# Design review of a minibinder against Rickettsia bellii guanylate kinase

The binder covers a surface of Rickettsia bellii guanylate kinase made up of a helix with exposed alanines and a leucine, a neighboring helix bearing a tryptophan, and a strand that leads into a tyrosine-bearing loop. Charged side chains lie among and around these features. The binder itself has 71 residues in three helices.

Target sequence: MTKNKGLIIILSSPSGAGKSSLAKALLEIDHNLRLSISATTRKPRPNEQDGVNYYFKTKVEFEKLVKQNQFLEHAKIYDNYYGTPKKHVENLLNQGLDVLFDIDWQGARSIKQNAVNAVSIFILPPNLEVLEQRLRNRAADNEEAIQLRMASAQAEISHSNEYDHIITNDDFNDTIQQIHTIILQERKKRN

Starting binder sequence: SLNERLITLHYRYFRALRNEGYSELANKFEATFDEQLSELSTPEEINFFLNRFAAELFEAAEEAAAEAARQ

Co-folded model of the target and the binder:
């Protein structure tokens, strides 16, 4: 008898809404959850490792994999390619593990079109004033950067109605509990 | 429109980066911005591009600032 495949869990939010901290906390409390590792053509930063942060590829290697249809989704951003390798995700799902995708709305849409077992969650800040305060408190950003970040967040939020679930990140621990409840409910539906 | 605002804010940020001493980064990003934006025609394509381009620009600017601080 084959095991039931795991779920794809998509988590998206505008910058400054706390998604990366939420993802890290979820991975620590739910040992059936694994983070999807993307492939990229950008060079690794000093603290990054191949197969941990990204699968680092040359442009030639990446383009070959695109032609071979080896990505669930891929895109070019500025001068770099990014994509989600099918093989790694499929291997995890076949083991009955759930795979967490930390991606934008475009990646979420692409994966939802190609996967029947995907659940998408959009994380909102409490309001735009709180989001702006969080961005300003991060320091180092000039006024022009803050304004662009705010406009970019509004653009991302305009796609939140495409998601299965929308959660407001006001209290961190409450938000973690809400997301985890959704994951547990979706697992129950599969069984 | 939100796309028009995002485009205007990108150019303002490129200018601010040049004023802060990051002219090489700003010039490379602006040239690529102009080229890639000119290839798009629908509001949705433009929105996709603007969001992802901004994210890459922020990351590059943050890395440049971190590198300067280490030196």
């Amino acid at each position: 008898m084959t095991k039931n495949k795991g779920l794809i869990i998509i988590l998206s939010s505008p910058s400054g809404a706390g998604k990366s901290s939420l993802a890290k906390a979820l991975l620590e409390i739910d040992h059936n959850l694994r983070l999807s590792i993307s492939a990229t053509t950008r060079k690794p930063r000093p603290n990054e490792q191949d197969g941990v942060n990204y699968y680092f590829k040359t442009k030639v290697e990446f383009e070959k994999l695109v032609k071979q249809n080896q990505f669930l989704e891929h895109a070019k951003i500025y001068d770099n390619y990014y994509g989600t390798p099918k093989k790694h995700v499929e291997n995890l799902l076949n083991q009955g593990l759930d795979v967490l995708f930390d991606i934008d709305w475009q990646g979420a849409r692409s994966i939802k079109q190609n996967a029947v077992n995907a659940v998408s969650i959009f994380i909102l800040p409490p309001n735009l004033e709180v989001l702006e305060q969080r961005l300003r408190n991060r320091a180092a950003d000039n006024e022009e950067a803050i304004q662009l970040r705010m406009a970019s967040a509004q653009a991302e939020i305009s796609h939140s109605n495409e998601y299965d679930h929308i959660i407001t990140n006001d209290d961190f621990n409450d938000t973690i509990q809400q997301i985890h409840t959704i994951i547990l409910q979706e697992r129950k539906k599969r069984n | 429109s939100l796309n028009e605002r995002l485009i205007t804010l990108h150019y303002r940020y490129f200018r601010a980066l040049r004023n802060e001493g990051y002219s090489e980064l700003a010039n490379k990003f602006e040239a690529t911005f102009d080229e890639q934006l000119s290839e798009l025609s629908t509001p949705e394509e433009i929105n996709f591009f603007l969001n992802r381009f901004a994210a890459e620009l922020f990351e590059a600017a943050e890395e440049a600032a971190a590198e300067a601080a280490r030196q």

All structures and the effects of every edit are computed predictions, not measurements. Each mutant is made from and compared with the parent, the best design up to that point. Residues belong to the binder unless marked as the target's.

## Phe29 to Tyr

Phe29, in helix 2, rests against target Tyr78. In the computational screen, the edit to Tyr is predicted to strengthen binding. The new ring has the same partner, so the contacts do not explain the gain, though a hydroxyl may suit a partly exposed site. This mutant becomes the parent.

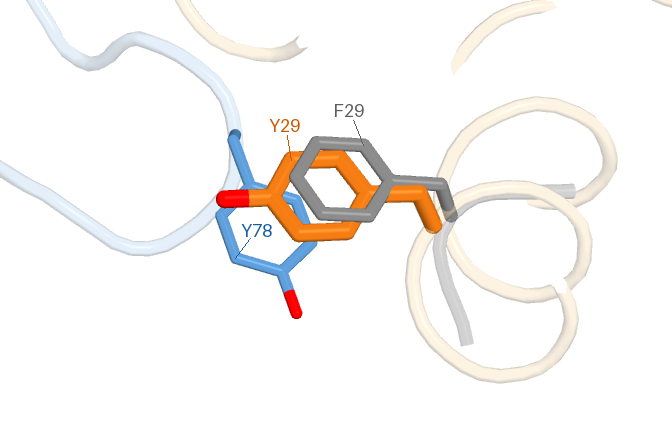
Phe29 to Tyr beside target Tyr78, with the old side chain in gray, the new one in orange and the target residue in blue. The close-ups each come from a single predicted structure, whose polar contacts are dashed; some don't hold up in repeat predictions, and the text doesn't count them.

## Lys28 to Arg, Phe48 to Gly and Asn51 to Thr

Lys28, in helix 2, grazes target Tyr78. In helix 3, Phe48 lies against target Trp105 and Gln106, which Asn51 only brushes. The predicted outcome is a large loss of affinity. The mutant cannot be placed reliably on the target, so its contacts offer no explanation and no single edit can be blamed. The parent stays.

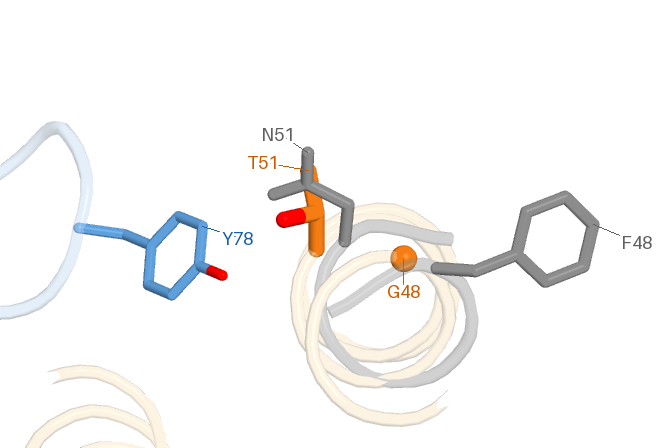
Phe48 to Gly and Asn51 to Thr, with the old binder laid onto the new pose and target Tyr78 drawn.

## Tyr13 to Leu, Phe58 to Leu and Glu62 to Asp

Tyr13, in helix 1, covers target Glu144, Ala145 and Leu148. In helix 3, Phe58 meets target Ala145, Leu148 and Arg149, and Glu62 pairs with that arginine. Together the edits seem to diminish predicted affinity, and they are dropped. Leu13 no longer reaches target Leu148, Leu58 keeps its partners, and Asp62 adds a salt bridge to target Arg138. Shrinking two aromatic side chains at once may thin the cover over the target helix.

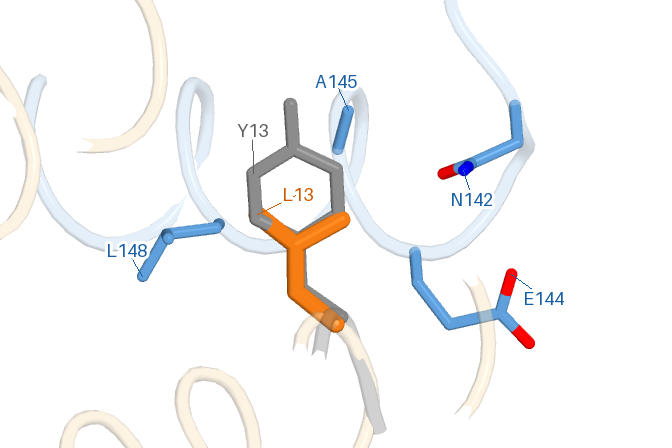
Tyr13 to Leu near target Asn142, Glu144, Ala145 and Leu148.

## Tyr13 to Leu, Phe48 to Gly and Asn51 to Ile

Tyr13 touches target Glu144, Ala145 and Leu148, Phe48 touches target Trp105 and Gln106, and Asn51 makes only glancing contacts. Applied to this binder, the edits are predicted to be beneficial for binding. Ile51 settles against target Trp105, Ala155 and Glu156, Gly48 keeps a backbone hydrogen bond to target Gln106, and Leu13 again gives up target Leu148. Removing the ring at 48 while adding a nonpolar side chain at 51 may seat helix 3 better, but neither effect is isolated. All three edits are carried forward.

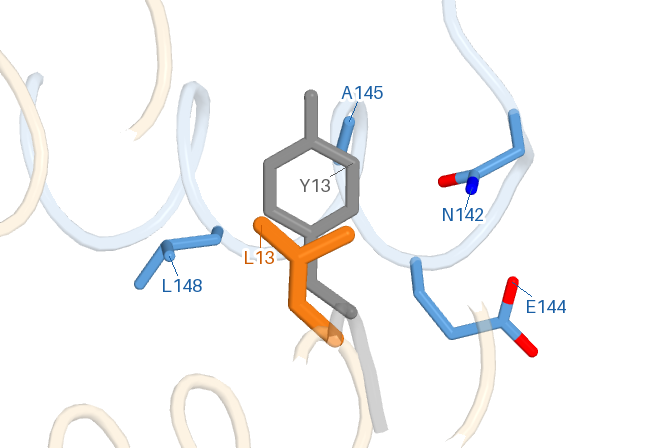
Tyr13 to Leu in this mutant, with target Asn142, Glu144, Ala145 and Leu148.

## Leu6 to Trp and Arg12 to Ser

In helix 1, Leu6 sits on target Ala151 and Ser152, while Arg12 skims target Glu144. With these edits, the binder's modelled grip is greatly loosened, and the parent stays. Trp6 extends to target Ala155, Leu2 loses that same contact, and Ser12 meets target Glu144. The bulky indole may prop the helix away from a flat patch, although the loss of Arg12 could also matter.

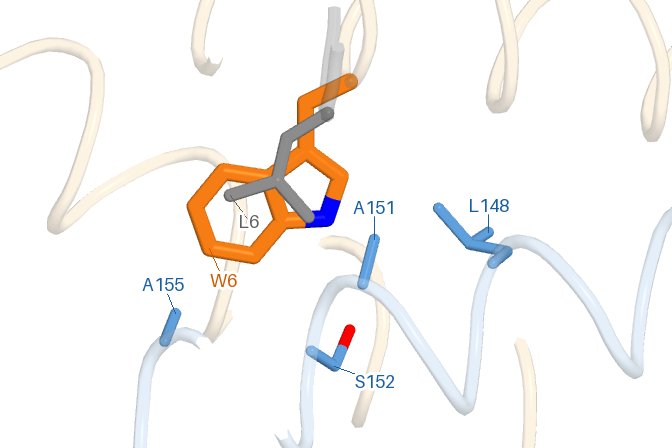
Leu6 to Trp against target Leu148, Ala151, Ser152 and Ala155.

## Leu9 to Gln and Tyr29 to Asp

Leu9, in helix 1, contacts target Gln147 and Leu148, and Tyr29 contacts target Tyr78. In the screen, the pair is predicted to weaken binding slightly and is not kept. Both new residues retain those partners, and Asp29 adds a hydrogen bond to the tyrosine. That bond and a new salt bridge from Lys28 to target Asp79 may partly offset the loss of nonpolar surface.

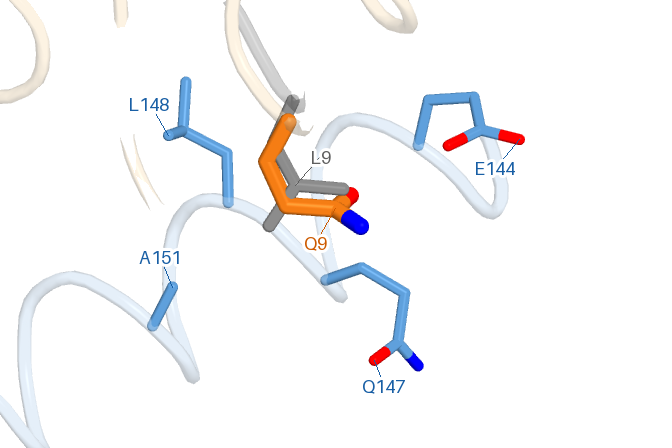
Leu9 to Gln among target Glu144, Gln147, Leu148 and Ala151.

## Glu56 to Pro and Glu59 to Asp

In helix 3, Glu56 touches target Ile77 and hydrogen bonds to target Tyr82, while Glu59 pairs with target Arg45. The edits seem to leave predicted affinity about intact, so the parent stays. Pro56 lies against target Ile77 and Tyr78, and Asp59 preserves the salt bridge. The lost hydrogen bond appears dispensable, and proline carries no evident net cost despite its tendency to disturb helices.

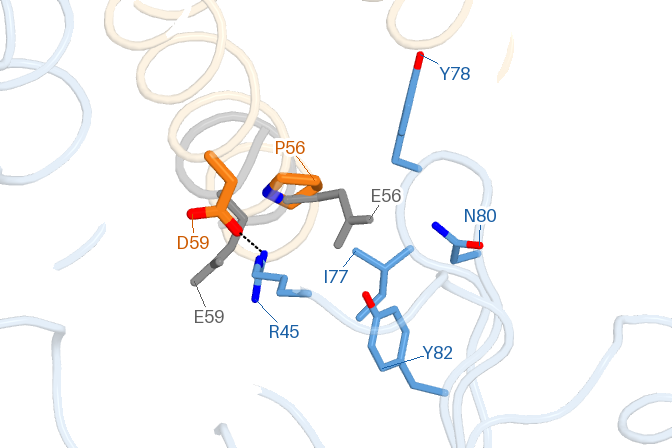
Glu56 to Pro and Glu59 to Asp, with target Arg45, Ile77, Tyr78, Asn80 and Tyr82.

## Ile51 to Ser, Glu56 to Ala and Glu62 to Asp

Ile51 contacts target Trp105, Ala155 and Glu156, Glu56 contacts target Ile77 and Tyr82, and Glu62 pairs with target Arg149. Shortening all three is predicted to be roughly neutral for binding, and the parent is retained. Ser51 and Ala56 hardly reach the target, while Asp62 keeps its salt bridge. Close packing at 51 and 56 thus seems inessential, though a new salt bridge from Glu59 to target Arg42 may compensate.

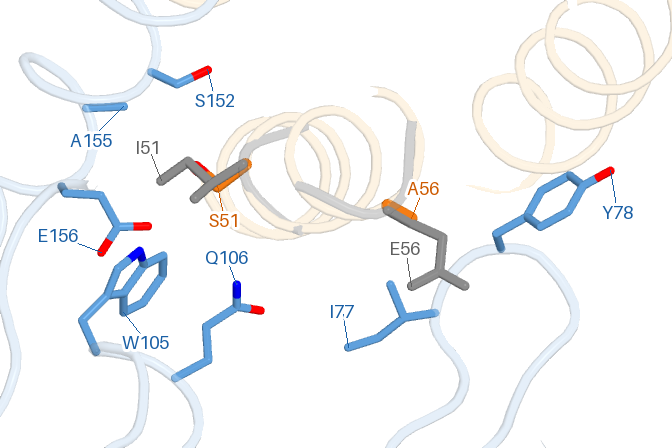
Ile51 to Ser and Glu56 to Ala, with target residues including Ile77, Tyr78, Trp105 and Ala155.

## Tyr29 to Leu and Arg52 to Lys

Tyr29 leans on target Tyr78. Arg52, in helix 3, lies along target Ile77 and Gln106 and forms a salt bridge with target Asp104. The edits loosen the binder's predicted grip and are dropped. Leu29 still meets the tyrosine and Lys52 keeps the salt bridge, but Glu44 and Ile51 lose their packing against target Trp105. The cost may come from losing the aromatic ring, arginine's broad guanidinium group, or both.

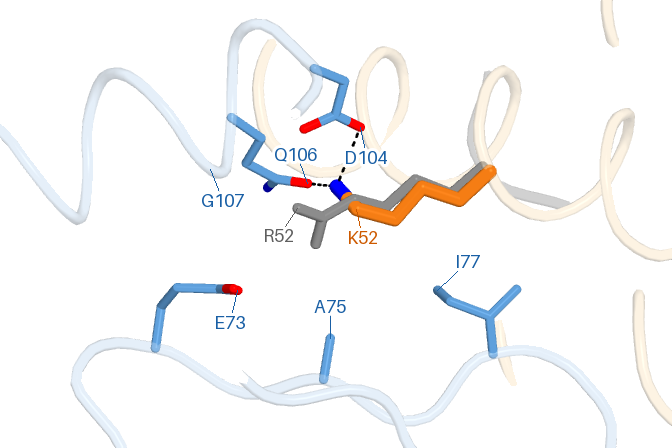
Arg52 to Lys, with target residues including Ile77, Asp104 and Gln106.

## Thr32 to Val, Ile51 to Leu and Phe58 to Leu

Thr32, in helix 2, touches target Tyr78. Ile51 meets target Trp105, Ala155 and Glu156, and Phe58 covers target Ala145, Leu148 and Arg149. The screen predicts essentially unchanged binding, so the parent stays. Val32 and Leu58 keep the same partners, while Leu51 trades target Glu156 for target Ser152. These sites probably accept nonpolar side chains of several shapes.

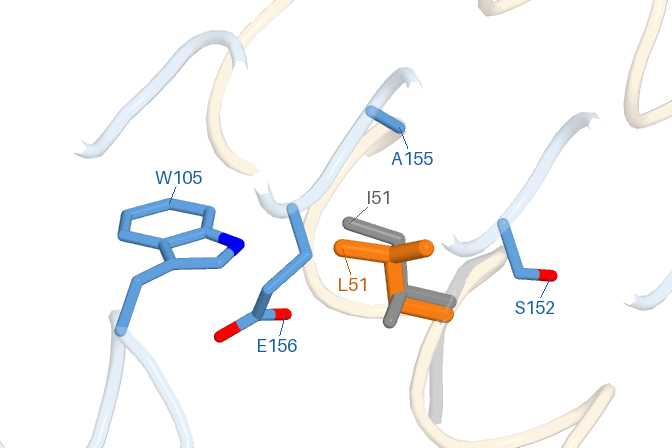
Ile51 to Leu among target Trp105, Ser152, Ala155 and Glu156.

## Gln36 to Val and Phe49 to Gln

Gln36, in helix 2, hydrogen bonds to the backbone of target Tyr78, and Phe49, in helix 3, grazes target Gln106. The predicted outcome is no appreciable change in affinity, and neither edit is kept. Val36 has no lasting contact, and Gln49 remains peripheral. Either the hydrogen bond contributes little, or new contacts such as Phe53 against target Ile77 make up for it.

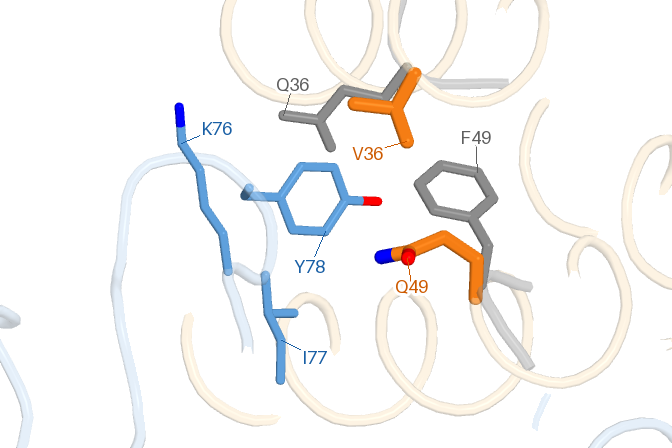
Phe49 to Gln and Gln36 to Val near target Lys76, Ile77 and Tyr78.

## Glu44 to Asp and Glu56 to Asp

Glu44, early in helix 3, touches target Trp105 and pairs with target Arg109, but also sits near the like charge of target Glu162. Glu56 contacts target Ile77 and Tyr82. The edits seem to enhance predicted affinity slightly, and both enter the parent.

Asp44 keeps its favorable contacts without approaching target Glu162, and Asp56 lies against target Ile77 and Tyr78. Asn47 and Arg52 gain hydrogen bonds to target Trp105 and Gln106, respectively, while Ile51 leaves the tryptophan. Reduced repulsion and the new bonds are plausible contributors, but the two edits are not separated.

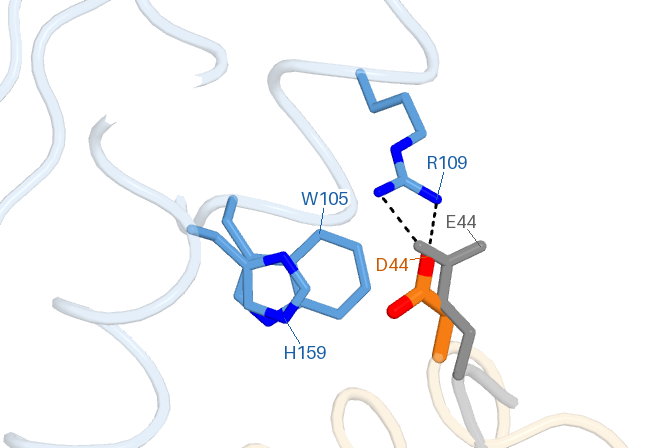
Glu44 to Asp beside target Trp105, Arg109 and His159.

## Phe58 to Trp

Phe58 covers target Ala145, Leu148 and Arg149. Applied to this parent, the edit to Trp is predicted to be about neutral for binding and is not kept. The larger ring gains target Ser152 and gives up target Ala145, which suggests that the site has room for extra bulk without rewarding it.

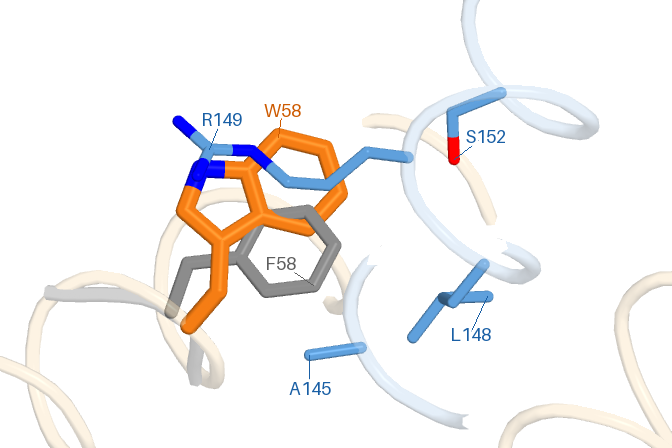
Phe58 to Trp against target Ala145, Leu148, Arg149 and Ser152.

## Asn47 to Ala and Glu59 to Asp

In helix 3, Asn47 hydrogen bonds to target Trp105 and His159, and Glu59 pairs with target Arg45. After both edits, the modelled grip is much as it was, and the parent stays. The hydrogen bonds and salt bridge disappear, while Ile51 regains target Trp105 and the Gly48 backbone bonds to target Gln106 again. The lost polar contacts may be worth little because water can replace them.

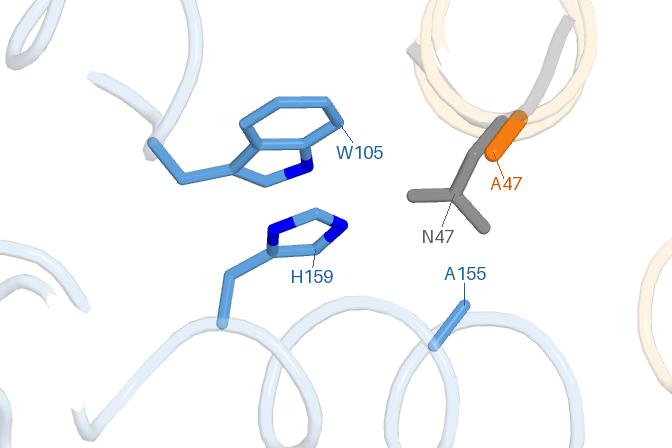
Asn47 to Ala near target Trp105, Ala155 and His159.

## Tyr29 to Ile

Tyr29 rests against target Tyr78. With Ile in its place, the binder's predicted grip is greatly loosened, so Tyr29 stays. Ile29 still touches the tyrosine, but elsewhere Leu2 loses target Ala155 and Arg52 loses its hydrogen bond to target Gln106. A beta-branched side chain probably matches the target's ring less well than another ring does, and may shift how the binder sits.

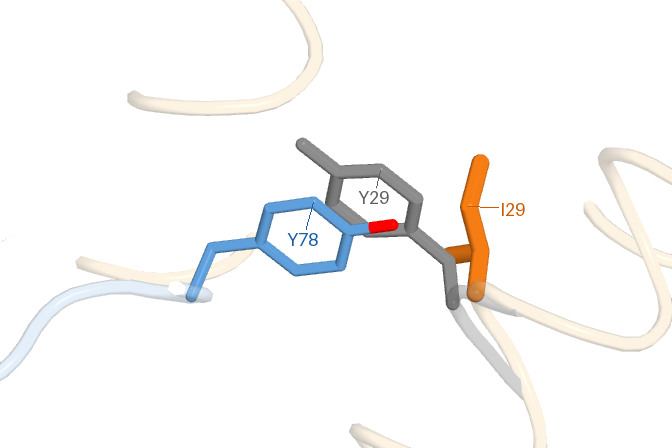
Tyr29 to Ile beside target Tyr78.

## Ile51 to Gln and Phe58 to Leu

In this parent, Ile51 rests on target Ala155, and Phe58 on target Ala145, Leu148 and Arg149. In the screen, the pair is predicted to leave binding about unchanged and is not kept. Gln51 hydrogen bonds to target Trp105 and the backbone of target Glu156, while Leu58 retains the ring's partners. Position 51 appears able to use either polar or nonpolar contacts.

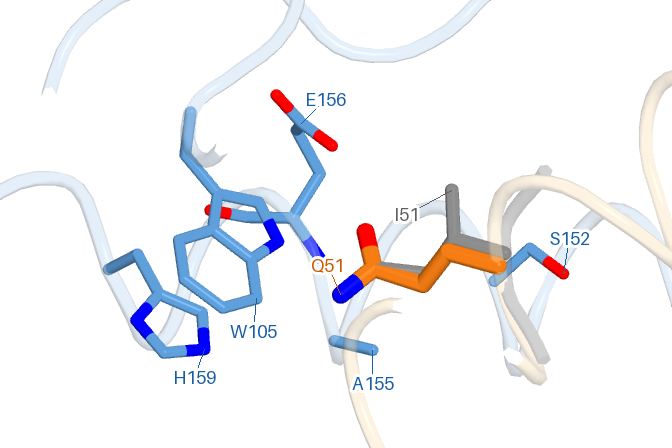
Ile51 to Gln among target Trp105, Ser152, Ala155, Glu156 and His159.

## Leu2 to Met

Leu2, at the start of helix 1, touches target Gln154 and Ala155. The predicted outcome for Met is no real change in affinity, and the parent stays. The longer side chain also reaches target Ser158, but an added contact at the end of the helix is probably too exposed to contribute much.

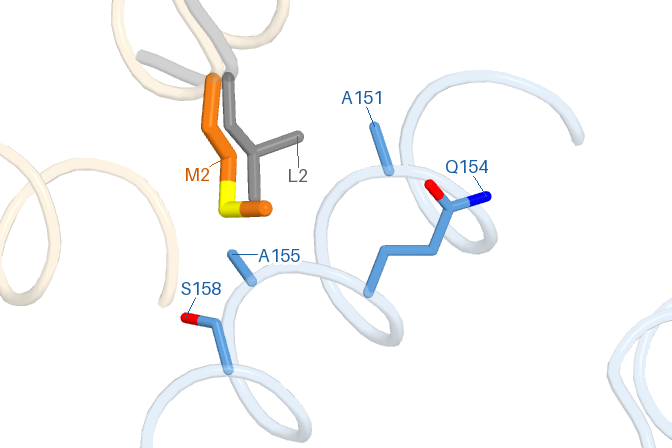
Leu2 to Met near target Ala151, Gln154, Ala155 and Ser158.

## The resulting design and what the target favors

The best design overall is the mutant that introduces Asp44 and Asp56. Relative to the start it carries Tyr13 to Leu, Phe29 to Tyr, Glu44 to Asp, Phe48 to Gly, Asn51 to Ile and Glu56 to Asp. It is predicted to bind far better than the start, with a confidently modelled interface.

Final binder sequence: SLNERLITLHYRLFRALRNEGYSELANKYEATFDEQLSELSTPDEINGFLIRFAADLFEAAEEAAAEAARQ

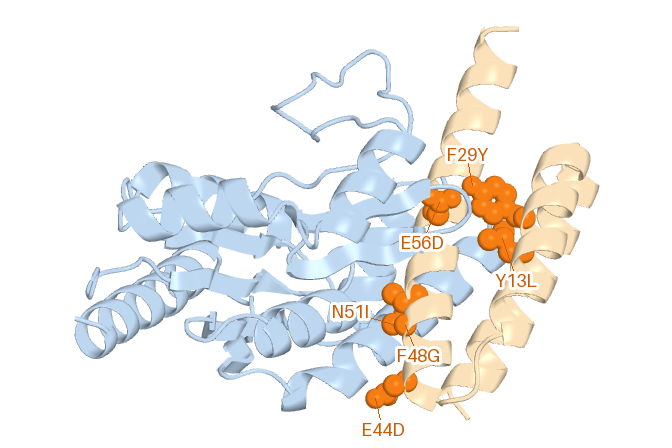
The whole final complex, with the target in pale blue, the binder in pale orange and the side chains that differ from the start as orange spheres.

The predictions most clearly favor tyrosine at binder position 29, against target Tyr78. As single edits, Tyr improves on Phe and Ile is far worse than Tyr. Mutants containing Leu or Asp there also lose ground, the latter only slightly.

Along the target helix from Glu144 to Ala155, the favored design presents a nonpolar face that includes Leu2, Leu6, Leu9, Leu13 and Phe58. Position 2 accepts Met, and position 58 accepts Trp or, in some combinations, Leu. Around target Asp104, Trp105 and Arg109, the predictions favor Arg52 and a short acid at 44, each opposite a complementary charge. Gly48 and Ile51 are favored as part of a group with Leu13, although position 51 also tolerates Ser, Leu and Gln in combined edits. Positions 32, 36, 47, 56 and 59 appear similarly forgiving.

The main thing to avoid is losing the aromatic ring at 29. The predictions also disfavor Trp6 with Ser12, Lys52 with Leu29, Leu13 with Leu58 and Asp62, and Arg28 with Gly48 and Thr51, with each warning applying to the combination as a whole.